# Reading a nanobody interface with an AlpA family regulator

Our starting design was a nanobody of 116 residues, modelled with all three of its binding loops against a largely helical surface of an AlpA family transcriptional regulator from Acinetobacter. Every structure and binding outcome here was computed, and none was measured.

The target sequence: MSSCKTHTKSNEIYQFLNKKTVCKLLRISINELREQELKDDLFPRGIKSGMSKQCGVKYRYDEIIDWHLKELARRQ

The starting nanobody: QLQLVESGGGLVQAGGSMRLSCAASGSILYYIMGWHRQAPGKQRELVAAIGASKTVYDDSVKGRFTISRDNTKNTVYLQMNSLKVEDTAVYYCARSIGFEESDWYWGQGTQVTVSS

Computed backbone of the complex, before any changes:
Amino acid sequence: MSSCKTHTKSNEIYQFLNKKTVCKLLRISINELREQELKDDLFPRGIKSGMSKQCGVKYRYDEIIDWHLKELARRQ
Amino acid sequence: QLQLVESGGGLVQAGGSMRLSCAASGSILYYIMGWHRQAPGKQRELVAAIGASKTVYDDSVKGRFTISRDNTKNTVYLQMNSLKVEDTAVYYCARSIGFEESDWYWGQGTQVTVSS
Repeated sequence: MSSCKTHTKSNEIYQFLNKKTVCKLLRISINELREQELKDDLFPRGIKSGMSKQCGVKYRYDEIIDWHLKELARRQ
Repeated sequence: QLQLVESGGGLVQAGGSMRLSCAASGSILYYIMGWHRQAPGKQRELVAAIGASKTVYDDSVKGRFTISRDNTKNTVYLQMNSLKVEDTAVYYCARSIGFEESDWYWGQGTQVTVSS
């Protein structure tokens, strides 16, 4: 088992999102998320939640939502 | 099922002000919220949208309209100042659905009528 910070009570999801949740909110696949990170220097970068290579990546919800807003506005 | 209920619409004289409210039946925290409007014979158009800290506005309303949100009350607002007759429309609160589409969950709409 890794020493990664695990999930806590539901209130923690208000600030940080795991990769699966980001994909659900944006309605994209994991592969599409990787492609977005590679092609768009402004796409929010994930943060490792711990020191182990097993630790998942977390994203700030505010960065994801505001990036999504800018993409929505750009496409209008 | 998510429900969005708008209130605050009505009749107002040109140059006046009006504040619309939108109560959501569920959390809006992780979502873009927006206000759209549809005038008779026209397509629904985006008026304003708000993310976590950033906002966007249609050019026709910049400087006159302000969108805001209160995530603890699951409520979104549209403050409309310096209203013009061309602002007359049904205004809809909306929550984003996903990245790949411009589709939204829509409220029922509230009529705003600006008289000269």

We number each chain sequentially, without an antibody numbering scheme. In CDR1, Leu29, Tyr30 and Tyr31 covered the target's Leu25 and Tyr61, while Ile32 met target His68 and Leu69. In CDR2, Ala52, Ser53 and Lys54 formed hydrogen bonds with target Asp66, and Val56 lay farther along the same helical stretch. In CDR3, Ile97 rested against target Arg27, Phe99 nestled between target Leu26 and the helix bearing Trp67 and His68, and Trp104 touched target Leu72.

Each trial mutated the best design so far, which we call the reference, and was compared with it.

## Trial 1: I50P/F99W

We begin with mutations in two loops. Ile50 in CDR2 only grazed target Leu69, whereas Phe99 in CDR3 contacted target Leu26, Trp67, His68, Glu71 and Arg75. The calculation strongly disfavored the pair. No reliable pose emerged, so we have no new contacts to read. Proline may have distorted CDR2, or tryptophan may have been too large for its site.

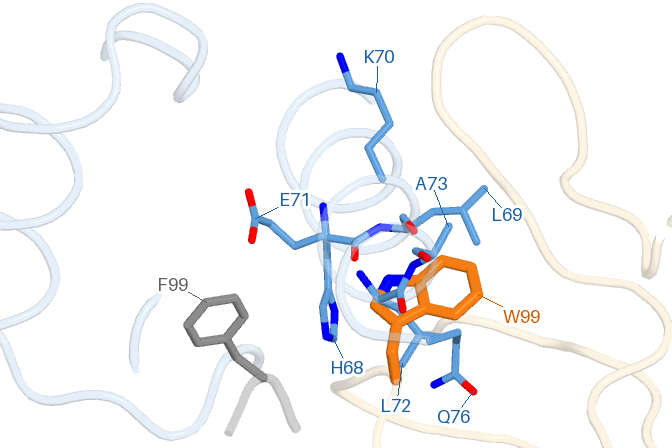
F99W laid onto the earlier pose near target His68, Glu71 and Leu72, with the old side chain gray, the new one orange and target residues blue. In every panel, a dashed line is a polar contact in that particular model; the text follows the consensus of the predictions, so the two can differ.

## Trial 2: V56F

Val56 in CDR2 sat against target Leu69 and Ala73. Phenylalanine here was favored by the calculation, and V56F entered the reference. The ring kept the contact with Ala73 and exchanged Leu69 for Gln76, at the target's very end. Its longer reach and broad face probably covered that end of the helix better.

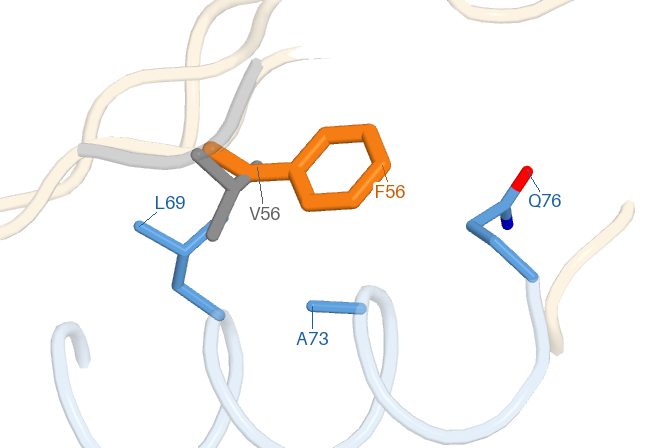
V56F beside target Leu69, Ala73 and Gln76.

## Trial 3: Y31I

In CDR1, Tyr31 leaned on target Leu25. The calculation disfavored isoleucine, and tyrosine stayed. Ile31 found no lasting contact, and the losses spread: binder Tyr30 left target Leu25, binder Ile97 left target Arg27, and binder Phe99 lost its backbone hydrogen bond to target Leu26. The aromatic ring may therefore have helped seat both CDR1 and CDR3.

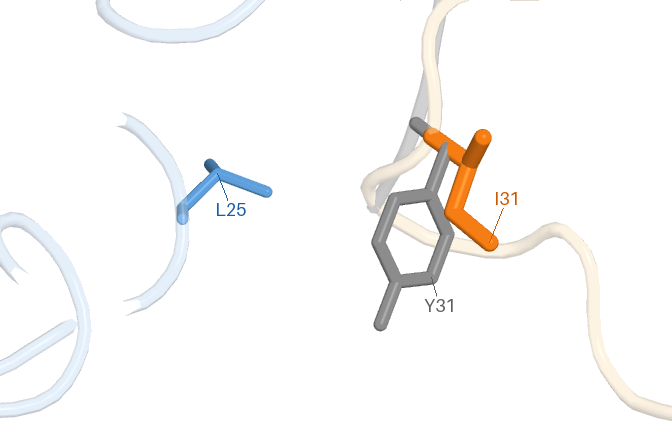
Y31I beside target Leu25.

## Trial 4: G98N

Gly98 in CDR3 made a backbone hydrogen bond to target His68. Asparagine was strongly disfavored and was not kept. It lay against target Arg27 instead, while the binder's framework residue Leu46 lost touch with target Gln76. Glycine permits close approaches and unusual backbone angles, and this loop plausibly depended on one or the other.

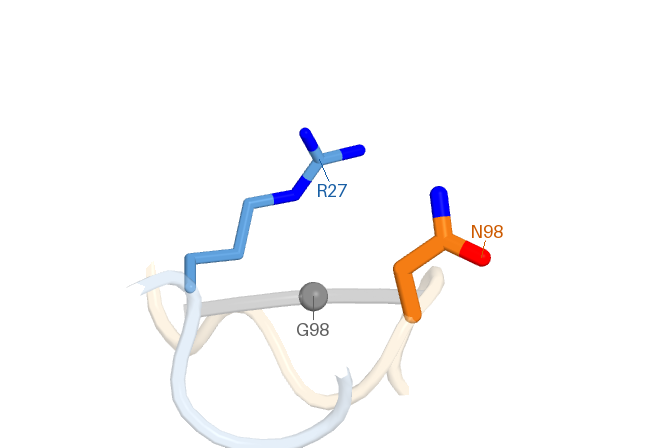
G98N near target Arg27, with the old binder laid onto the new pose.

## Trial 5: S53T/E101P

Ser53 in CDR2 hydrogen-bonded to target Asp66 through both backbone and side chain, and Glu101 in CDR3 merely brushed target Arg75 and Gln76. The calculation had no real preference, so the reference stood. Thr53 preserved the bonds to Asp66, as its hydroxyl would suggest. Pro101 made no persistent contact, but there had apparently been little to lose there.

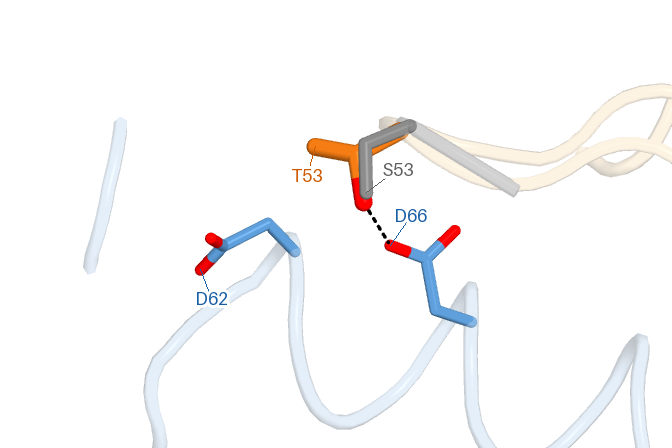
S53T beside target Asp62 and Asp66.

## Trial 6: G98D/F99L

Here two CDR3 neighbors changed together: Gly98, bonded to target His68, and Phe99, lodged among target Leu26, Trp67 and nearby residues. This variant was heavily disfavored by the calculation and set aside. It could not be placed on the target with confidence. Losing glycine's freedom, adding a charge or shrinking the aromatic side chain could each have contributed.

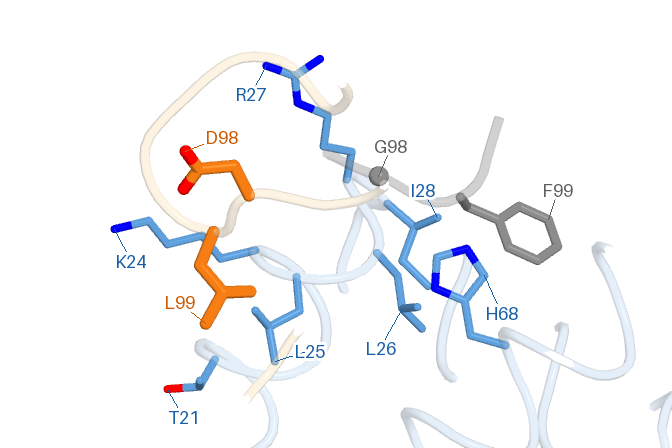
G98D/F99L laid onto the earlier pose near target Leu25, Leu26, Arg27 and His68.

## Trial 7: F56V/G98P

Phe56 in CDR2 touched target Ala73 and Gln76, and Gly98 in CDR3 bonded to target His68. The calculation disfavored replacing them with valine and proline, leaving the reference intact.

Val56 returned to target Leu69 and Ala73, and Pro98 settled on target Leu25, which binder Tyr31 no longer touched. Binder Leu29 gained a backbone hydrogen bond to target Tyr61, but binder Phe99 lost its bond to target Leu26 and its contact with His68. Undoing V56F probably cost something, so proline's share is uncertain.

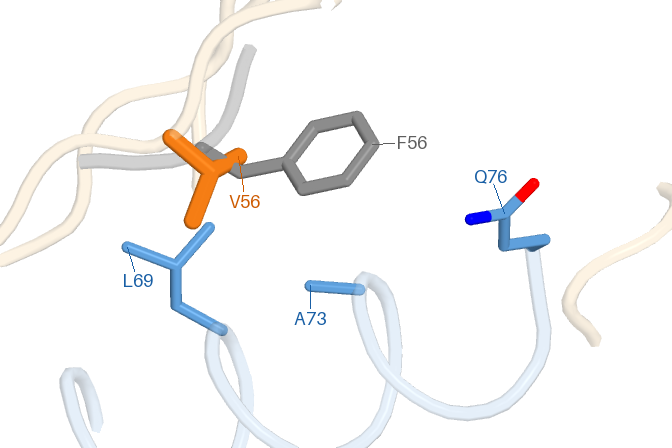
F56V beside target Leu69, Ala73 and Gln76.

## Trial 8: A52K

Ala52 in CDR2 fitted against target Tyr61 and Asp62, with its backbone bonded to target Asp66. Lysine was strongly disfavored, and alanine remained. You might have expected a positive charge to suit those aspartates, yet the variant had no dependable pose. A likely explanation is that a space suited to a methyl group could not hold so long a side chain.

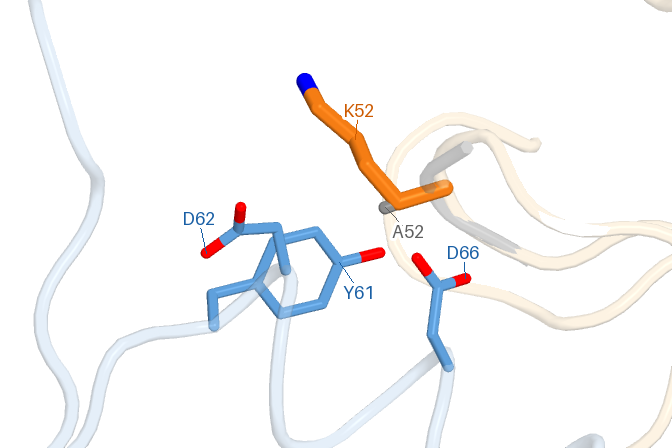
A52K beside target Tyr61, Asp62 and Asp66.

## Trial 9: L29G

Back in CDR1, Leu29 lay against target Tyr61. The calculation disfavored glycine, so leucine was retained. Gly29 hardly reached that ring, and binder Tyr30, Phe56 and Ile97 lost their respective contacts with target Leu25, Gln76 and Arg27. Removing a hydrophobic contact while making the loop more flexible may have loosened the wider interface.

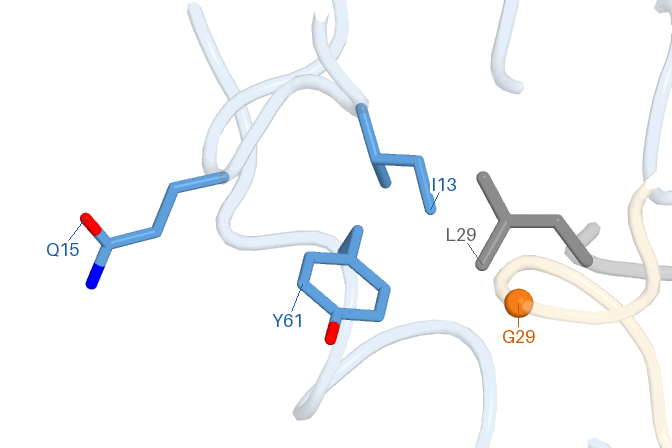
L29G near target Ile13, Gln15 and Tyr61.

## Trial 10: I32V

In the reference, Ile32 of CDR1 contacted target His68, Leu69 and Leu72. Valine was favored by the calculation, and I32V was carried forward alongside V56F. Although smaller by one carbon, Val32 kept those partners and added target Ile65. Perhaps the trimmed side chain, still branched and hydrophobic, let the loop sit more snugly on the helix.

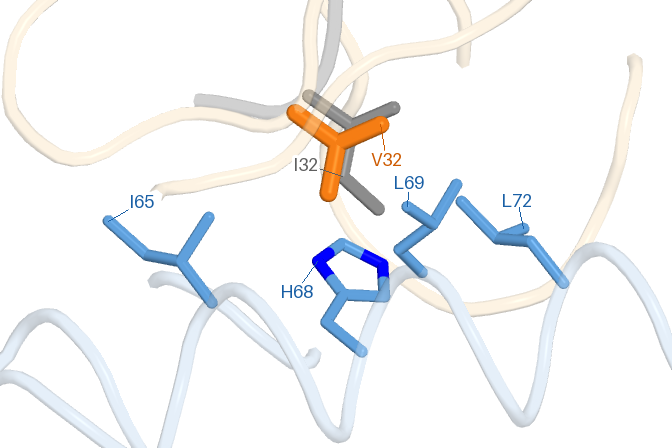
I32V beside target Ile65, His68, Leu69 and Leu72.

## Trial 11: A49W

Ala49, at the start of CDR2, made only glancing contact with target Leu69. The calculation strongly disfavored tryptophan, and the reference was unchanged. Without a trustworthy pose we can only infer the cause, but the bulky ring may have crowded the target helix or the nanobody's own fold. A light contact need not mean spare room.

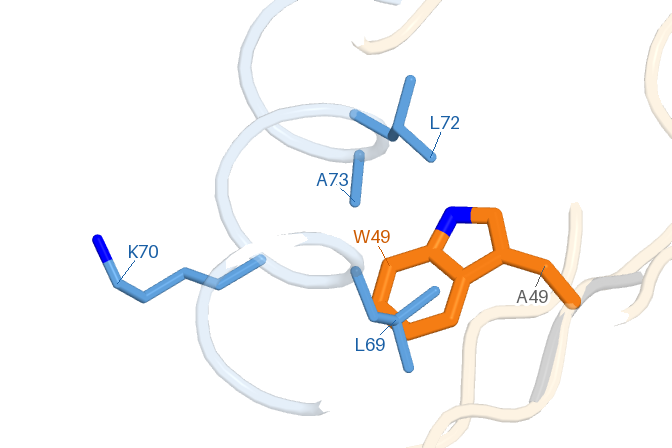
A49W laid onto the earlier pose near target Leu69, Lys70, Leu72 and Ala73.

## Trial 12: S53T/K54E

Ser53 and Lys54 in CDR2 both hydrogen-bonded to target Asp66, the lysine through its backbone. The variant came out about level with the reference and was not adopted. The hydrogen bonds survived. Glu54 brought a negative charge close to Asp66 but also formed a salt bridge with target Lys70, so repulsion and attraction may have roughly cancelled.

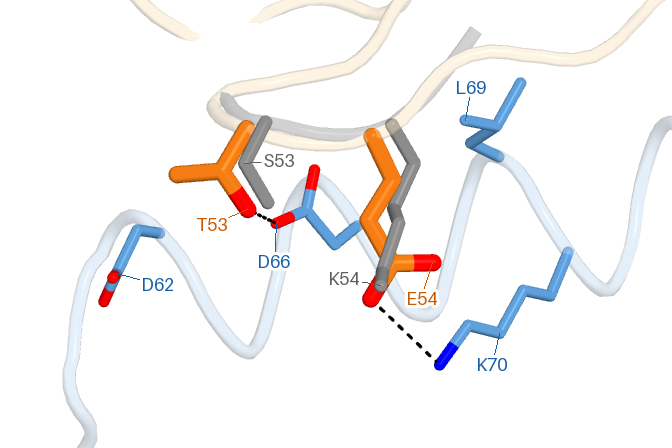
S53T/K54E beside target Asp62, Asp66, Leu69 and Lys70.

## Trial 13: V32L/W104V

Val32 in CDR1 touched target His68, Leu69 and Leu72, sharing that last residue with Trp104 of CDR3. The double mutation was disfavored by the calculation and dropped.

Leu32 contacted target Ile65 and Leu69, Val104 had no stable partner, and the pose shifted. Binder Leu29 and Tyr30 came off target Tyr61, and new contacts appeared, including binder Tyr30 with target Ile13 and binder Phe56 with target Leu72. Leucine's different shape, the missing tryptophan ring, or both could have moved the nanobody.

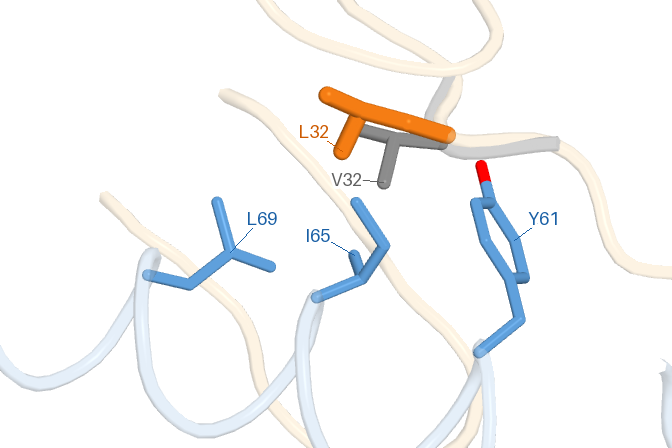
V32L near target Tyr61, Ile65 and Leu69, with the old binder laid onto the new pose.

## Trial 14: G98M

We return to Gly98 in CDR3 and its backbone bond to target His68. Methionine was disfavored, and glycine stayed. Met98 lay on target Lys24 and Leu25, its backbone now bonded to target Arg27. Binder Asp103 gained a salt bridge with target Arg75, but binder Phe99 came away from target Leu26 and Trp67. As with asparagine and proline, a side chain here seemed to redirect the loop away from His68.

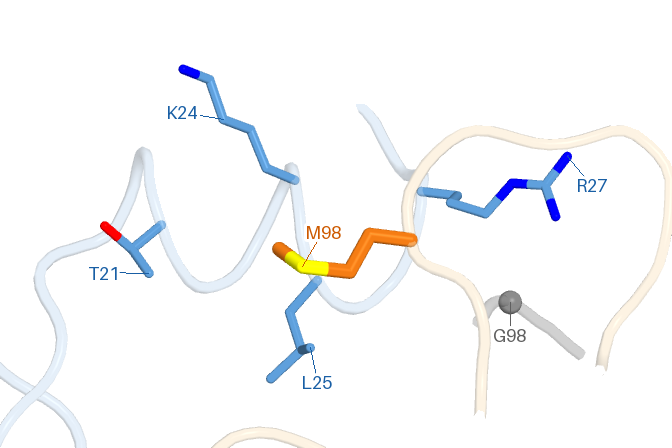
G98M near target Thr21, Lys24, Leu25 and Arg27, with the old binder laid onto the new pose.

## Trial 15: I97V

Next door in CDR3, Ile97 rested on target Arg27. The calculation neither favored nor disfavored valine, and the reference held. Val97 made the same contact, suggesting that isoleucine's extra carbon contributed little.

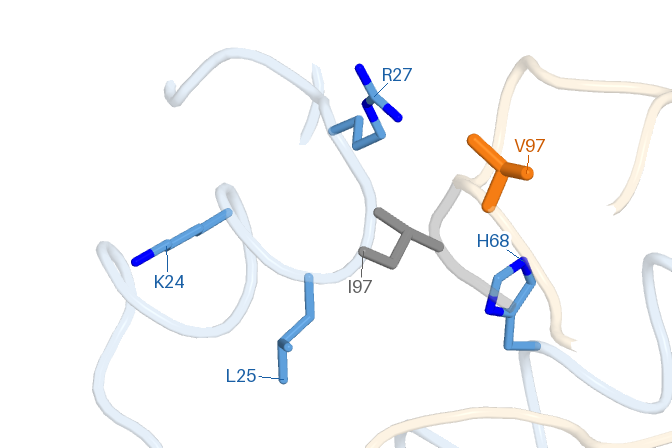
I97V near target Lys24, Leu25, Arg27 and His68.

## Trial 16: I97Y

The same Ile97, against target Arg27, was then changed to tyrosine. The result was essentially a tie, so isoleucine remained. Tyr97 also lay against Arg27, while binder Phe99 lost a contact with target Ile28. An aromatic ring can interact well with arginine, but this position appeared fairly indifferent to size and shape.

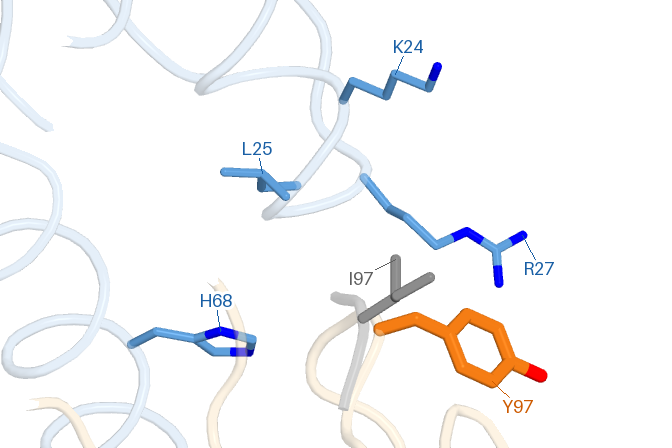
I97Y near target Lys24, Leu25, Arg27 and His68.

## Trial 17: S53T/I97D

This trial changed Ser53 in CDR2, which bonded to target Asp66, together with Ile97 in CDR3, which touched target Arg27. The calculation favored the pair, and both mutations joined the reference.

Thr53 bonded just as serine had. Asp97 formed a salt bridge and a backbone hydrogen bond with Arg27, and binder Ser96 gained a hydrogen bond to target His68, although binder Phe99 lost target Ile28. Pairing an acid with the arginine was the likelier source of the gain, since earlier variants containing S53T had made no headway.

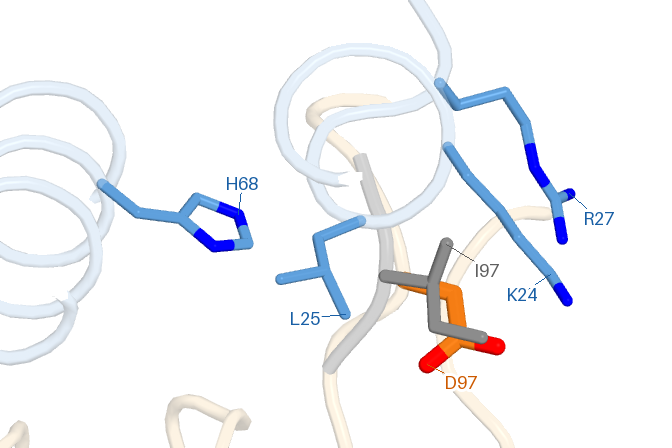
I97D near target Lys24, Leu25, Arg27 and His68.

## Trial 18: Y30F/D103G

By now, Tyr30 in CDR1 hydrogen-bonded to target Gln15 and lay among target Leu17, Leu25, Tyr61 and Ile65. Asp103 in CDR3 had its own salt bridge to target Arg27. The calculation rated the variant about equal, and neither mutation was kept.

Phe30 lost the hydrogen bond and Ile65 but retained the other ring contacts, while Gly103 only skimmed target Leu72. Elsewhere, binder Ser96 and Asp97 lost hydrogen bonds, and binder Phe99 gained a backbone bond to target Arg75. The ring at position 30 may have mattered more than its hydroxyl, and Asp97 may have sufficed as the arginine's charged partner.

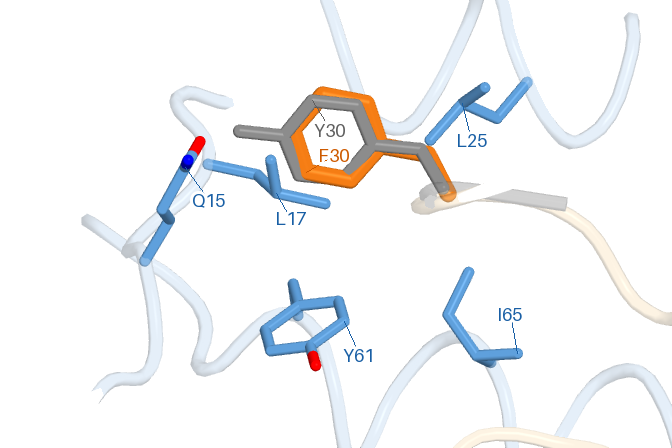
Y30F beside target Gln15, Leu17, Leu25, Tyr61 and Ile65.

## Trial 19: T53S

Thr53 in CDR2, hydrogen-bonded to target Asp66, was changed back to serine. The calculation was indifferent, so threonine stayed. Ser53 made the same bonds, suggesting that either hydroxyl would serve. Because this variant retained Asp97, it pointed to I97D as the source of the gain in trial 17.

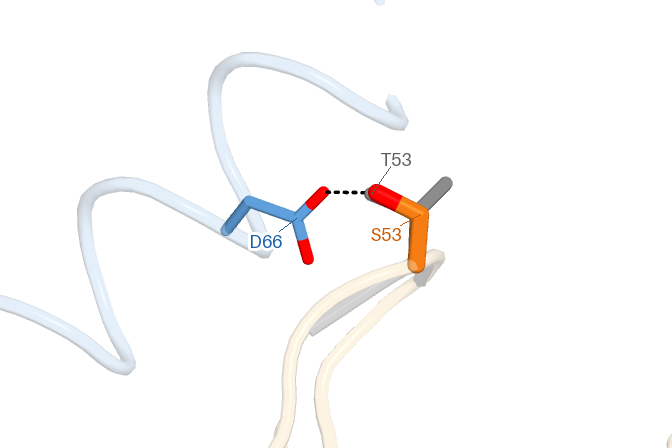
T53S beside target Asp66.

## The resulting design

The best design overall carried I32V/S53T/V56F/I97D. The calculation strongly favored it over the start, and its interface was predicted with confidence.

Its sequence: QLQLVESGGGLVQAGGSMRLSCAASGSILYYVMGWHRQAPGKQRELVAAIGATKTFYDDSVKGRFTISRDNTKNTVYLQMNSLKVEDTAVYYCARSDGFEESDWYWGQGTQVTVSS

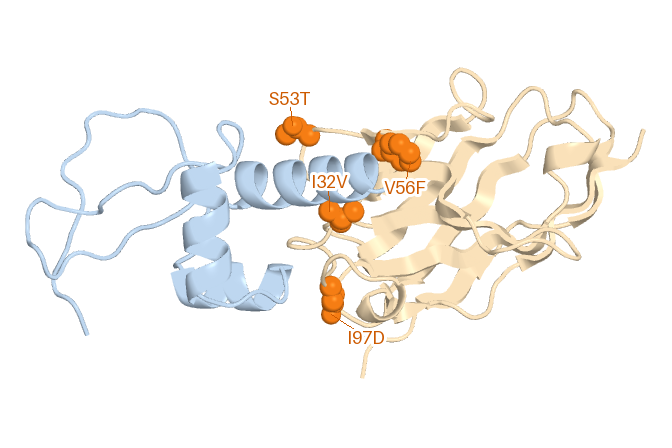
The whole final complex, with the target pale blue, the binder pale orange and side chains that differ from the start shown as orange spheres.

## What this target wants from a binder

So what should we take away? Along the target helix from Ile65 to Ala73, the predictions favored hydrophobic side chains sized to their sites: a compact valine at binder position 32 and a longer-reaching phenylalanine at 56. Over target Leu25 and Tyr61, they favored keeping binder Leu29 and Tyr31, with either aromatic ring tried at 30. Binder Phe99 and Trp104 also carried the modelled interface. Variants replacing them were disfavored, though neither was changed alone.

At the polar sites, the predictions favored aspartate at binder position 97, facing target Arg27, over the uncharged residues tried. Target Asp66 was held by the backbone of binder residues 52 to 54 and by a small hydroxyl side chain at 53, where serine and threonine did about equally well.

The changes to avoid, on these predictions, were large side chains in place of binder Ala49 or Ala52 and replacement of binder Gly98, which was disfavored in every variant tried. Those small residues probably gave the loops room to bring their larger neighbors onto the target.